# A minibinder against a bacterial peptidyl-prolyl isomerase

Our starting design was a minibinder of 79 residues that lay against its target with two helices and the loop between them. The target was a bacterial peptidyl-prolyl cis-trans isomerase, or possibly one domain of it.

The target sequence: MSIVTTDSGLTYEDVTVGEGAEAVADKTVSVHYTGWLTDGQKFDSSKDRDDPFAFVLGGAMVIKGWDEGVQGMKVGGVRRLTIPQQLGYGARGAGGVIPSNATLVFEVELLDV

The starting binder: MSNDLLKQFVVVAEENVKKMERDIKRGEIKYYYEEIYELFKSLREEVVARAEEWGLEKEDVEKLVKYYNRLKELYEMIQ

Backbone model:
């Protein structure tokens, strides 16, 4: 599978290409995800909670790397996102969990559109 | 903004209220609560300001405001 780096600096790789509906802007999507820091530390996983996360794609409900990186996925697919800090939480970080200027790695599974 | 999109935001706002209420009962404060709150704060301001311009249904605007107010209460509880 090819690794793609977009003009924004987002890097993604389709681990599995789904066969279902395509995630497009302004649709509500439901995902499972796992997120790591670049040192391999997992900081969150919806799978650990059995708690899928839903959001309006492109609605700025999530970090920019997700709003860009989830677009074009198809239901059943798994995509690995490597998100530079400017598309994530930047210098601010998040709640003592995400450090300043962190690059984030997510695996996102698209469950529904 | 369309009425269809507003309805989607209303559904997601309600879901976040329920999840946040559950998480607070469990003592589980999630790192992304600030982003959710800030989104709906900005969204509510824009929707209320432009509802007539966009032809938005009053009932859905009122629901968005209701769920935003609840999100604000929950967010303030964990500060």
């Amino acid at each position: 599978m090819s690794i793609v780096t977009t003009d924004s600096g987002l890097t993604y790789e389709d681990v599995t290409v789904g066969e279902g509906a395509e995630a497009v802007a302004d649709k509500t999507v439901s995902v499972h995800y796992t997120g790591w820091l670049t040192d391999g530390q997992k900081f969150d996983s919806s799978k650990d909670r059995d708690d899928p996360f839903a959001f309006v794609l492109g609605g700025a409900m999530v970090i920019k790397g997700w709003d860009e990186g989830v677009q074009g996925m198809k239901v059943g697919g798994v995509r690995r996102l490597t998100i530079p800090q400017q598309l994530g939480y930047g210098a601010r970080g998040a709640g003592g969990v995400i450090p300043s200027n962190a690059t984030l790695v997510f695996e996102v599974e698209l469950l529904d559109v | 903004m369309s009425n269809d999109l507003l309805k989607q935001f209303v559904v997601v706002a309600e879901e976040n209220v329920k999840k946040m209420e559950r998480d607070i009962k469990r003592g589980e404060i999630k790192y992304y609560y600030e982003e959710i709150y800030e989104l709906f704060k900005s969204l509510r301001e824009e929707v209320v300001a432009r509802a007539e311009e966009w032809g938005l249904e009053k009932e859905d605007v009122e629901k968005l405001v209701k769920y935003y107010n609840r999100l604000k209460e929950l967010y303030e509880m964990i500060q």

Every structure and outcome here is a computed prediction, and none rests on a binding measurement.

Let's walk along the binder. On helix 1, L5 and Q8 met the target's strand residues around D26 and T28. Binder F9 rested on target V56 and M61, and binder V12 also touched M61. Further along, binder K19 and R22 both paired with target D51.

In the connecting loop, binder K30 lay beside target R49, while binder Y31 nestled among target F43, D44, Y89, A94 and V97. On helix 2, binder E34 and E35 formed salt bridges with target R92, and E35 also packed against and hydrogen-bonded to target Y89. Binder L39 and F40 brought us back around to target M61.

Each mutant was compared with the best design up to that point, which we'll call the baseline.

## Helix 1 and the target's strands

We begin with V12→L, which was predicted to boost binding and became the baseline. Valine had reached only target M61, whereas leucine kept that contact and extended to T28, A54 and F55 on the target's strands. Leucine is one carbon larger and branches further from the backbone, so it probably filled space that valine had left open.

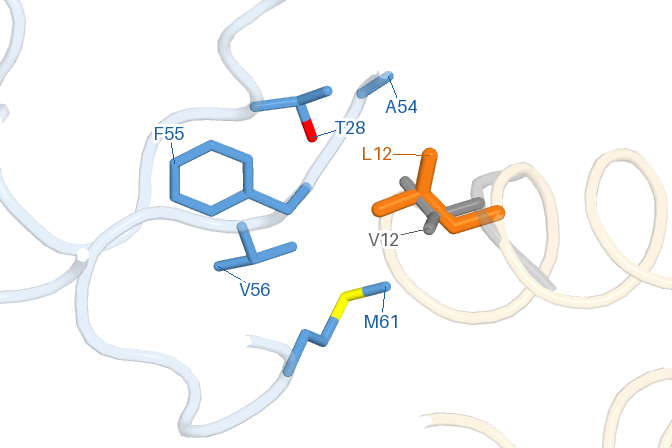
Binder V12→L with target T28, A54, F55, V56 and M61, showing the old side chain in gray, the new one in orange and target residues in blue. These views use one predicted model apiece and draw its polar contacts as dashes; the text goes by what most predictions agree on, which may be fewer bonds.

K19→R gave a far poorer predicted binder, so lysine stayed. It had formed a salt bridge with target D51 and a hydrogen bond to the backbone of target P52. With arginine, the binder could not be placed reliably. The charge was the same, so perhaps the broad guanidinium group did not fit where lysine's compact amino group had served both partners.

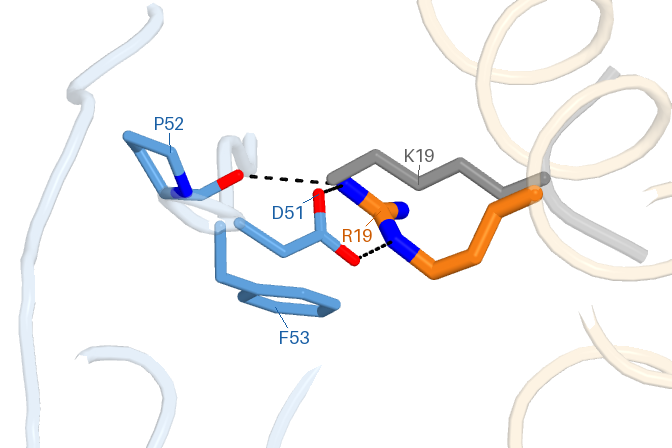
Binder K19→R beside target D51, P52 and F53.

The charge reversal E15→R was predicted to be very harmful and was dropped. The glutamate had only grazed target A54, yet the mutant had no dependable position on the target. Altered charge along helix 1 may have mattered, but the contacts do not explain this result.

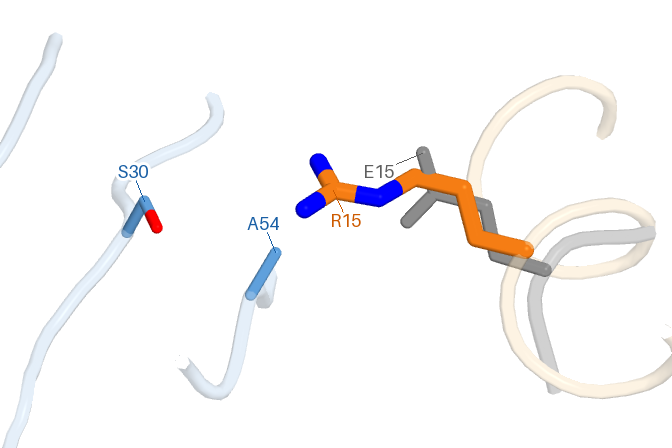
Binder E15→R near target S30 and A54.

## Around the target's M61 loop

Over on helix 2, L39→T was predicted to be helpful and was carried forward. Leucine had leaned on target A60 and M61. Threonine still did so, and its hydroxyl added a hydrogen bond to the A60 backbone. Exposed loop backbone is a natural partner for a hydroxyl, although this comparison did not establish the bond as the cause. Meanwhile, binder E35 lost its packing against target Y89 and its salt bridge with target R92.

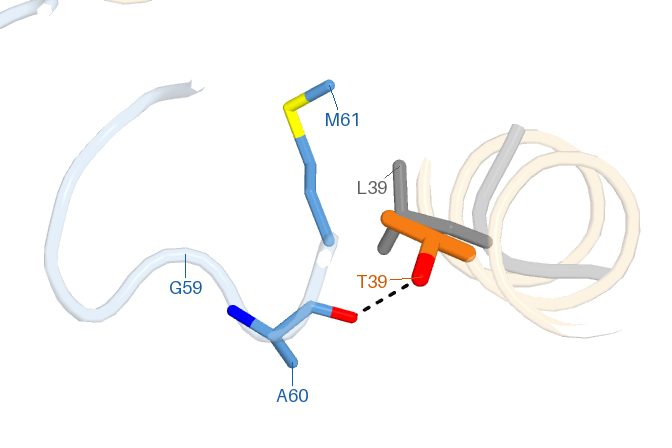
Binder L39→T against target G59, A60 and M61.

E35→R was predicted to boost binding greatly, and it joined the baseline. By this point the glutamate had been only brushing target M61, I63 and Y89. Arginine lay along target M61, V62 and I63, and the neighboring binder residue I36 came into contact with M61 too. A plausible reading is that a carboxylate with no positive partner was poorly suited to this greasy loop, and that its replacement could settle closer.

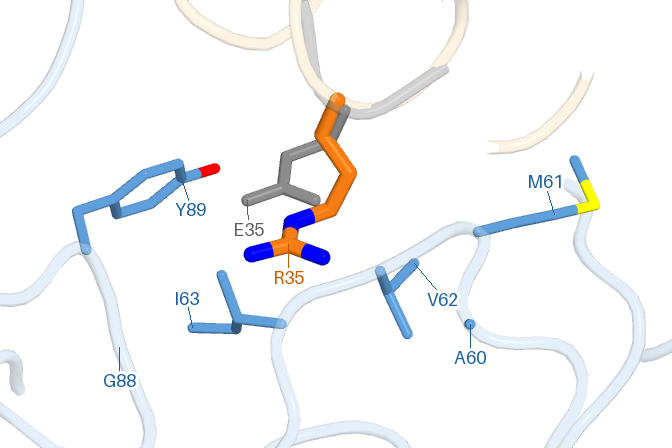
Binder E35→R with target A60, M61, V62, I63, G88 and Y89.

On helix 1, F9→I was predicted to diminish binding sharply and was not kept. The phenylalanine ring had spanned target V56 and M61, while isoleucine held no consistent contact. Nearby, binder L5 shifted from target D26 to V56, and binder L12 lost its own contact with V56. Further off, binder Y32 left target F53, and binder K19 gained packing against target D51. The shorter side chain apparently could not reach the surface, and the interface adjusted around the gap.

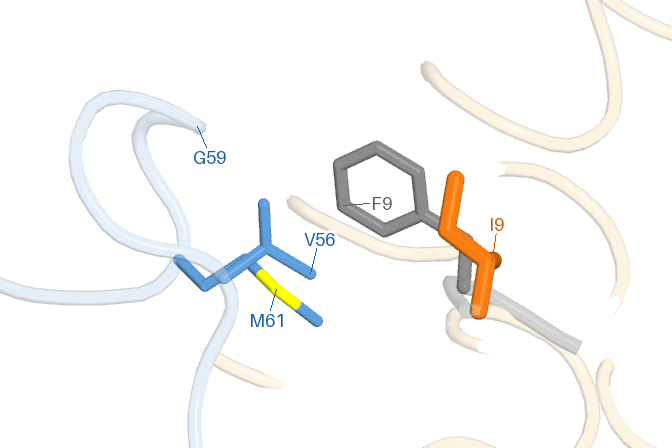
Binder F9→I facing target V56, G59 and M61.

## The binder's loop and helix 2

K30→Q was predicted to be harmless, but with no gain the baseline kept lysine. That lysine had rested against target R49, bringing positive charges close together. Glutamine preserved the packing and replaced the repulsion with a hydrogen bond, while binder Y31 picked up target I98. You might have expected a benefit, but perhaps water had already screened much of the repulsion.

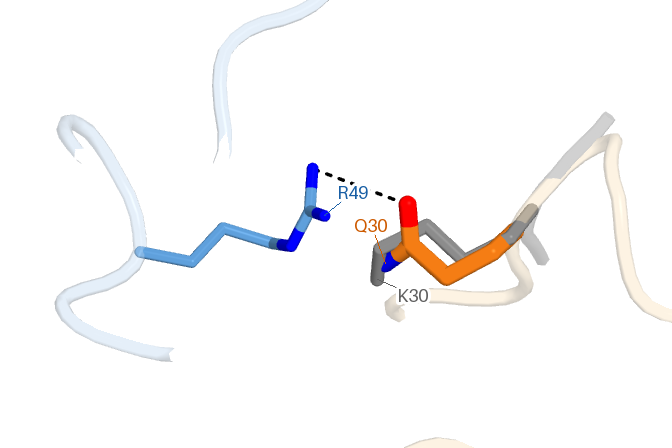
Binder K30→Q next to target R49.

With T39→F, predicted binding stayed about level, and threonine remained. Phenylalanine covered target A60 and M61 without the backbone hydrogen bond. Binder Y31 gained target I98, while binder L12 and I36 lost target V56 and M61, respectively. So neither a hydroxyl nor a small side chain seemed essential here. The ring may have compensated with its broader surface, but the contacts leave unclear why leucine had fared worse.

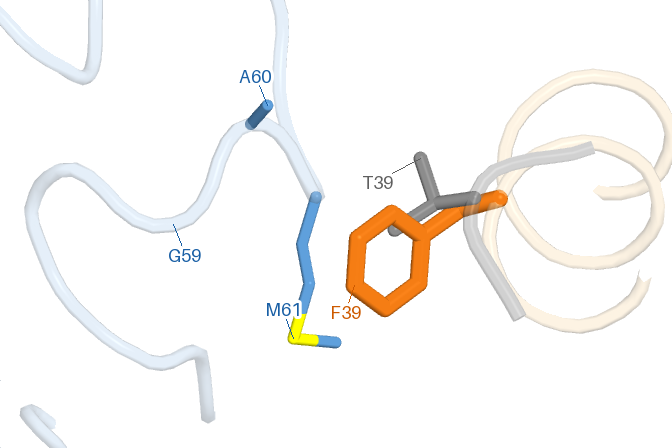
Binder T39→F against target G59, A60 and M61.

E34→Q made neither a better nor a poorer predicted binder and was set aside. The salt bridge to target R92 gave way to a glancing touch. Exposed ion pairs often contribute little, because both partners are already well solvated, and that may have applied here.

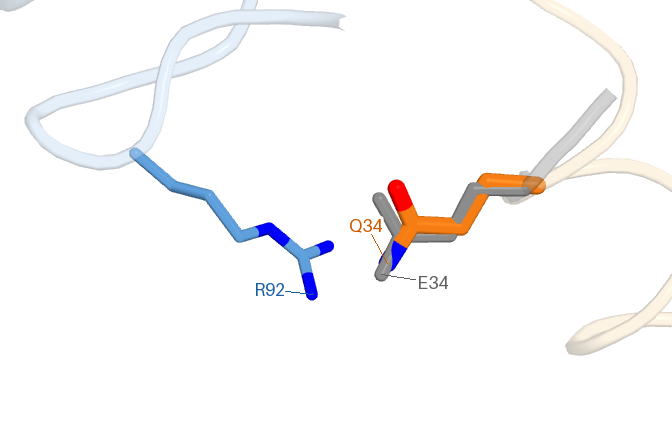
Binder E34→Q opposite target R92.

In the loop, Y31→I was predicted to be harmless, though it did not displace the baseline. Isoleucine retained the contacts with target F43, Y89 and V97 and added I98. It gave up target A94, along with both the packing and the hydrogen bond at D44. This suggests that the patch mainly called for hydrophobic bulk, which either side chain could supply.

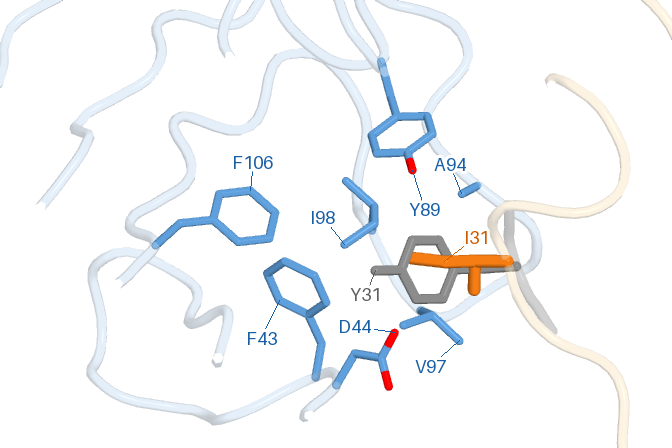
Binder Y31→I among target F43, D44, Y89, A94, V97, I98 and F106.

## The contact faces of both helices

Q8→L was predicted to be very harmful, and glutamine was retained. Its amide had hydrogen-bonded to the backbone of target D26 and T28, and to the T28 side chain. The leucine mutant yielded no trustworthy arrangement of the complex. Leucine is similar in size but has no side-chain donor or acceptor, so it probably removed bonds that had held helix 1 in register with the strand.

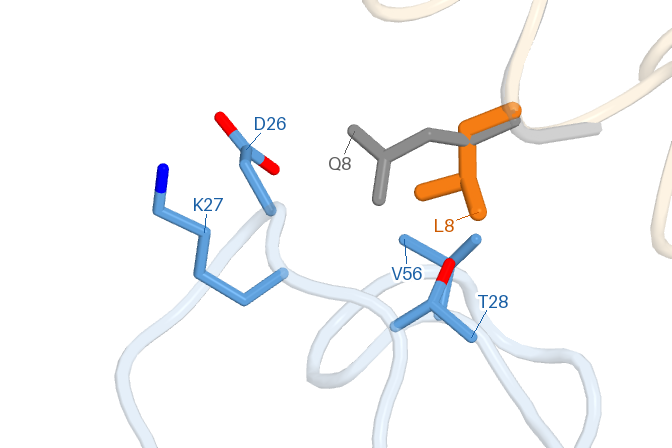
Binder Q8→L, overlaid on the baseline's pose, with target D26, K27, T28 and V56.

F40→I left predicted binding essentially unchanged, and the baseline stood. Phenylalanine had touched target M61, whereas isoleucine found no lasting partner on the target. Binder I36 also moved from target M61 to F53. The same substitution had been costly at binder position 9, so the ring at 40 appeared to be the more peripheral one.

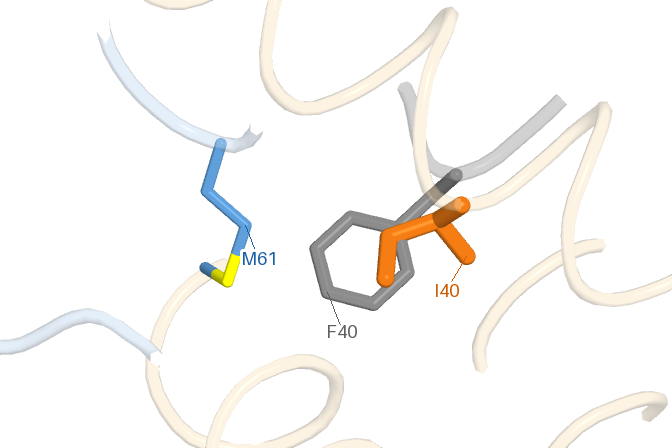
Binder F40→I near target M61.

R35→V was predicted to be harmless, with no advantage to carry forward. Where arginine had lain across target M61, V62 and I63, valine touched V62 and Y89. Notice what this says about the earlier gain at this position. A small, neutral residue did about as well as arginine, so removing glutamate had probably mattered more than adding length or positive charge.

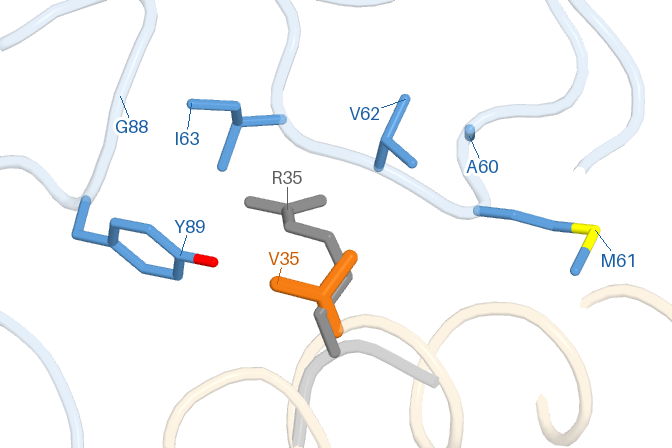
Binder R35→V with target A60, M61, V62, I63, G88 and Y89.

## Near the target's R49 and R92

K30→E produced a much poorer predicted binder and was discarded. On paper, glutamate could have turned the repulsion with target R49 into a salt bridge. In the model, it lost the packing against R49 and sat near target D44, another negative charge. Since neutral glutamine had been tolerated, the likely problem was the added carboxylate.

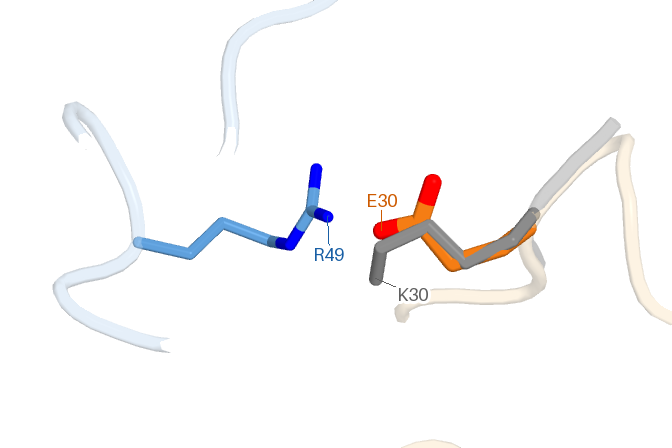
Binder K30→E next to target R49.

For E34→L, the predicted effect was neutral, so glutamate stayed. Leucine could not form the salt bridge, but it packed against target R92 instead. Arginine has a hydrocarbon stem as well as a charged tip, which may be why it accepted either neighbor.

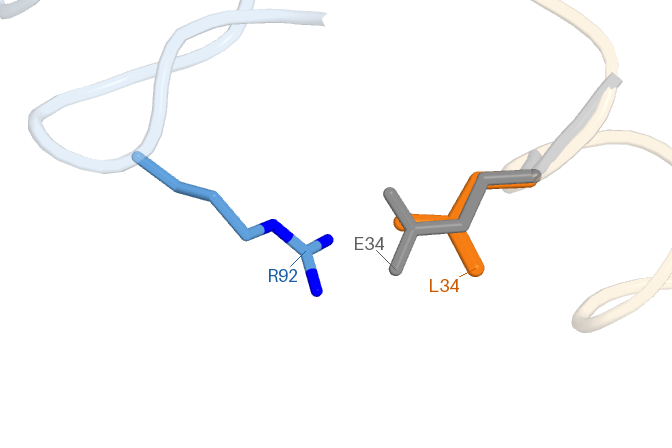
Binder E34→L opposite target R92.

Shortening the same side chain with E34→D was predicted to be harmless and left the baseline as it was. Aspartate kept the charge but lost the bridge to target R92 and made no persistent contact, while binder Y31 gained target I98. Taken with glutamine and leucine, this suggested that position 34 contributed little.

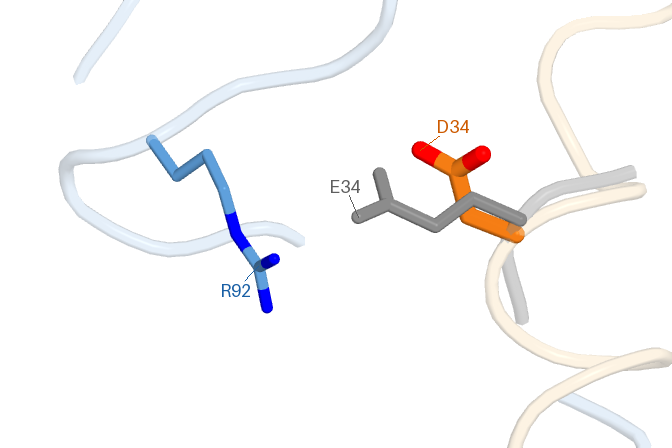
Binder E34→D opposite target R92.

## On either side of target M61

R35→Q was an equally good predicted binder, or nearly so, and arginine was retained. Glutamine kept the packing against target M61 and V62, gave up I63, and hydrogen-bonded to the backbone of A60 and V62. Positive, nonpolar and neutral polar residues had now performed alike here, again pointing to glutamate's charge as the probable liability.

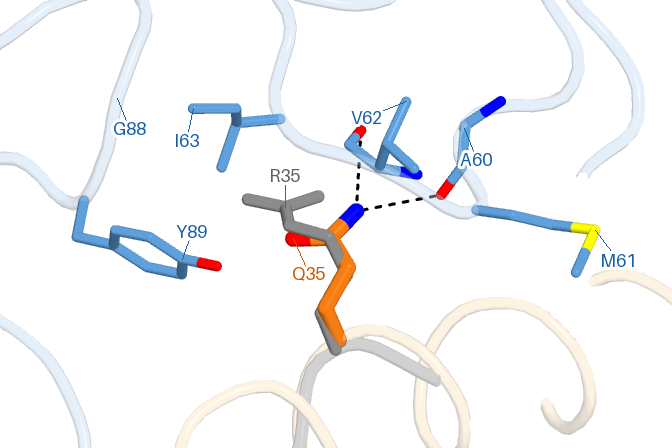
Binder R35→Q with target A60, M61, V62, I63, G88 and Y89.

L12→Q was predicted to diminish binding severely and was rejected. In the baseline, leucine sat among target T28, A54, F55, V56 and M61. With glutamine, the binder's placement became uncertain. Burying an amide in such a largely nonpolar patch would presumably have cost its bonds to water with little in return.

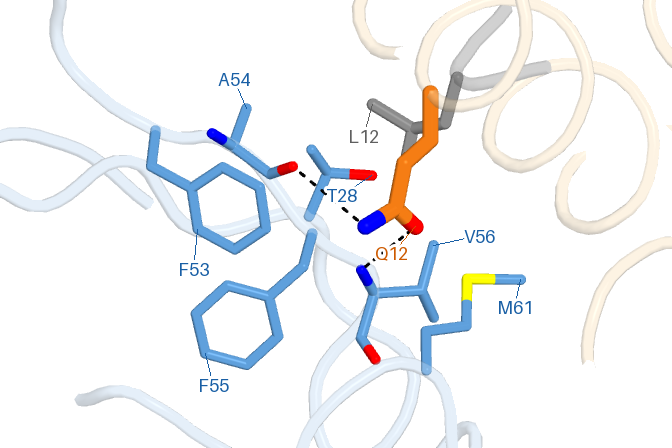
Binder L12→Q with target T28, F53, A54, F55, V56 and M61.

## The interface as a whole

The best design overall carried V12→L/E35→R/L39→T. It was a far better predicted binder than the starting design, and its interface was modelled with confidence.

Its sequence: MSNDLLKQFVVLAEENVKKMERDIKRGEIKYYYERIYETFKSLREEVVARAEEWGLEKEDVEKLVKYYNRLKELYEMIQ

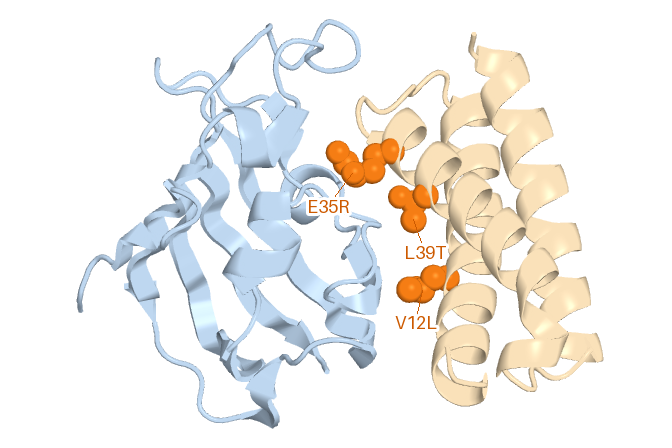
The whole final complex, with the target in pale blue, the binder in pale orange and the side chains changed by V12→L/E35→R/L39→T as orange spheres.

So what did this target want from a binder? Above all, the predictions favored a closely fitted helix 1. That meant glutamine at binder position 8 to hydrogen-bond with the strand, phenylalanine at 9 and leucine at 12 to cover the patch around target V56 and M61, and lysine at 19 to meet target D51 and P52.

Facing the target's M61 loop, they favored arginine, valine or glutamine over glutamate at binder position 35, and threonine or phenylalanine over leucine at 39. They allowed either an aromatic residue or isoleucine at binder positions 31 and 40, and accepted every side chain tried at 34.

The binder changes to avoid, according to these predictions, were negative charge at 30 or 35, arginine at 15 or 19, a nonpolar replacement for the amide at 8, a shorter side chain in place of the ring at 9, and a polar group in place of the leucine at 12.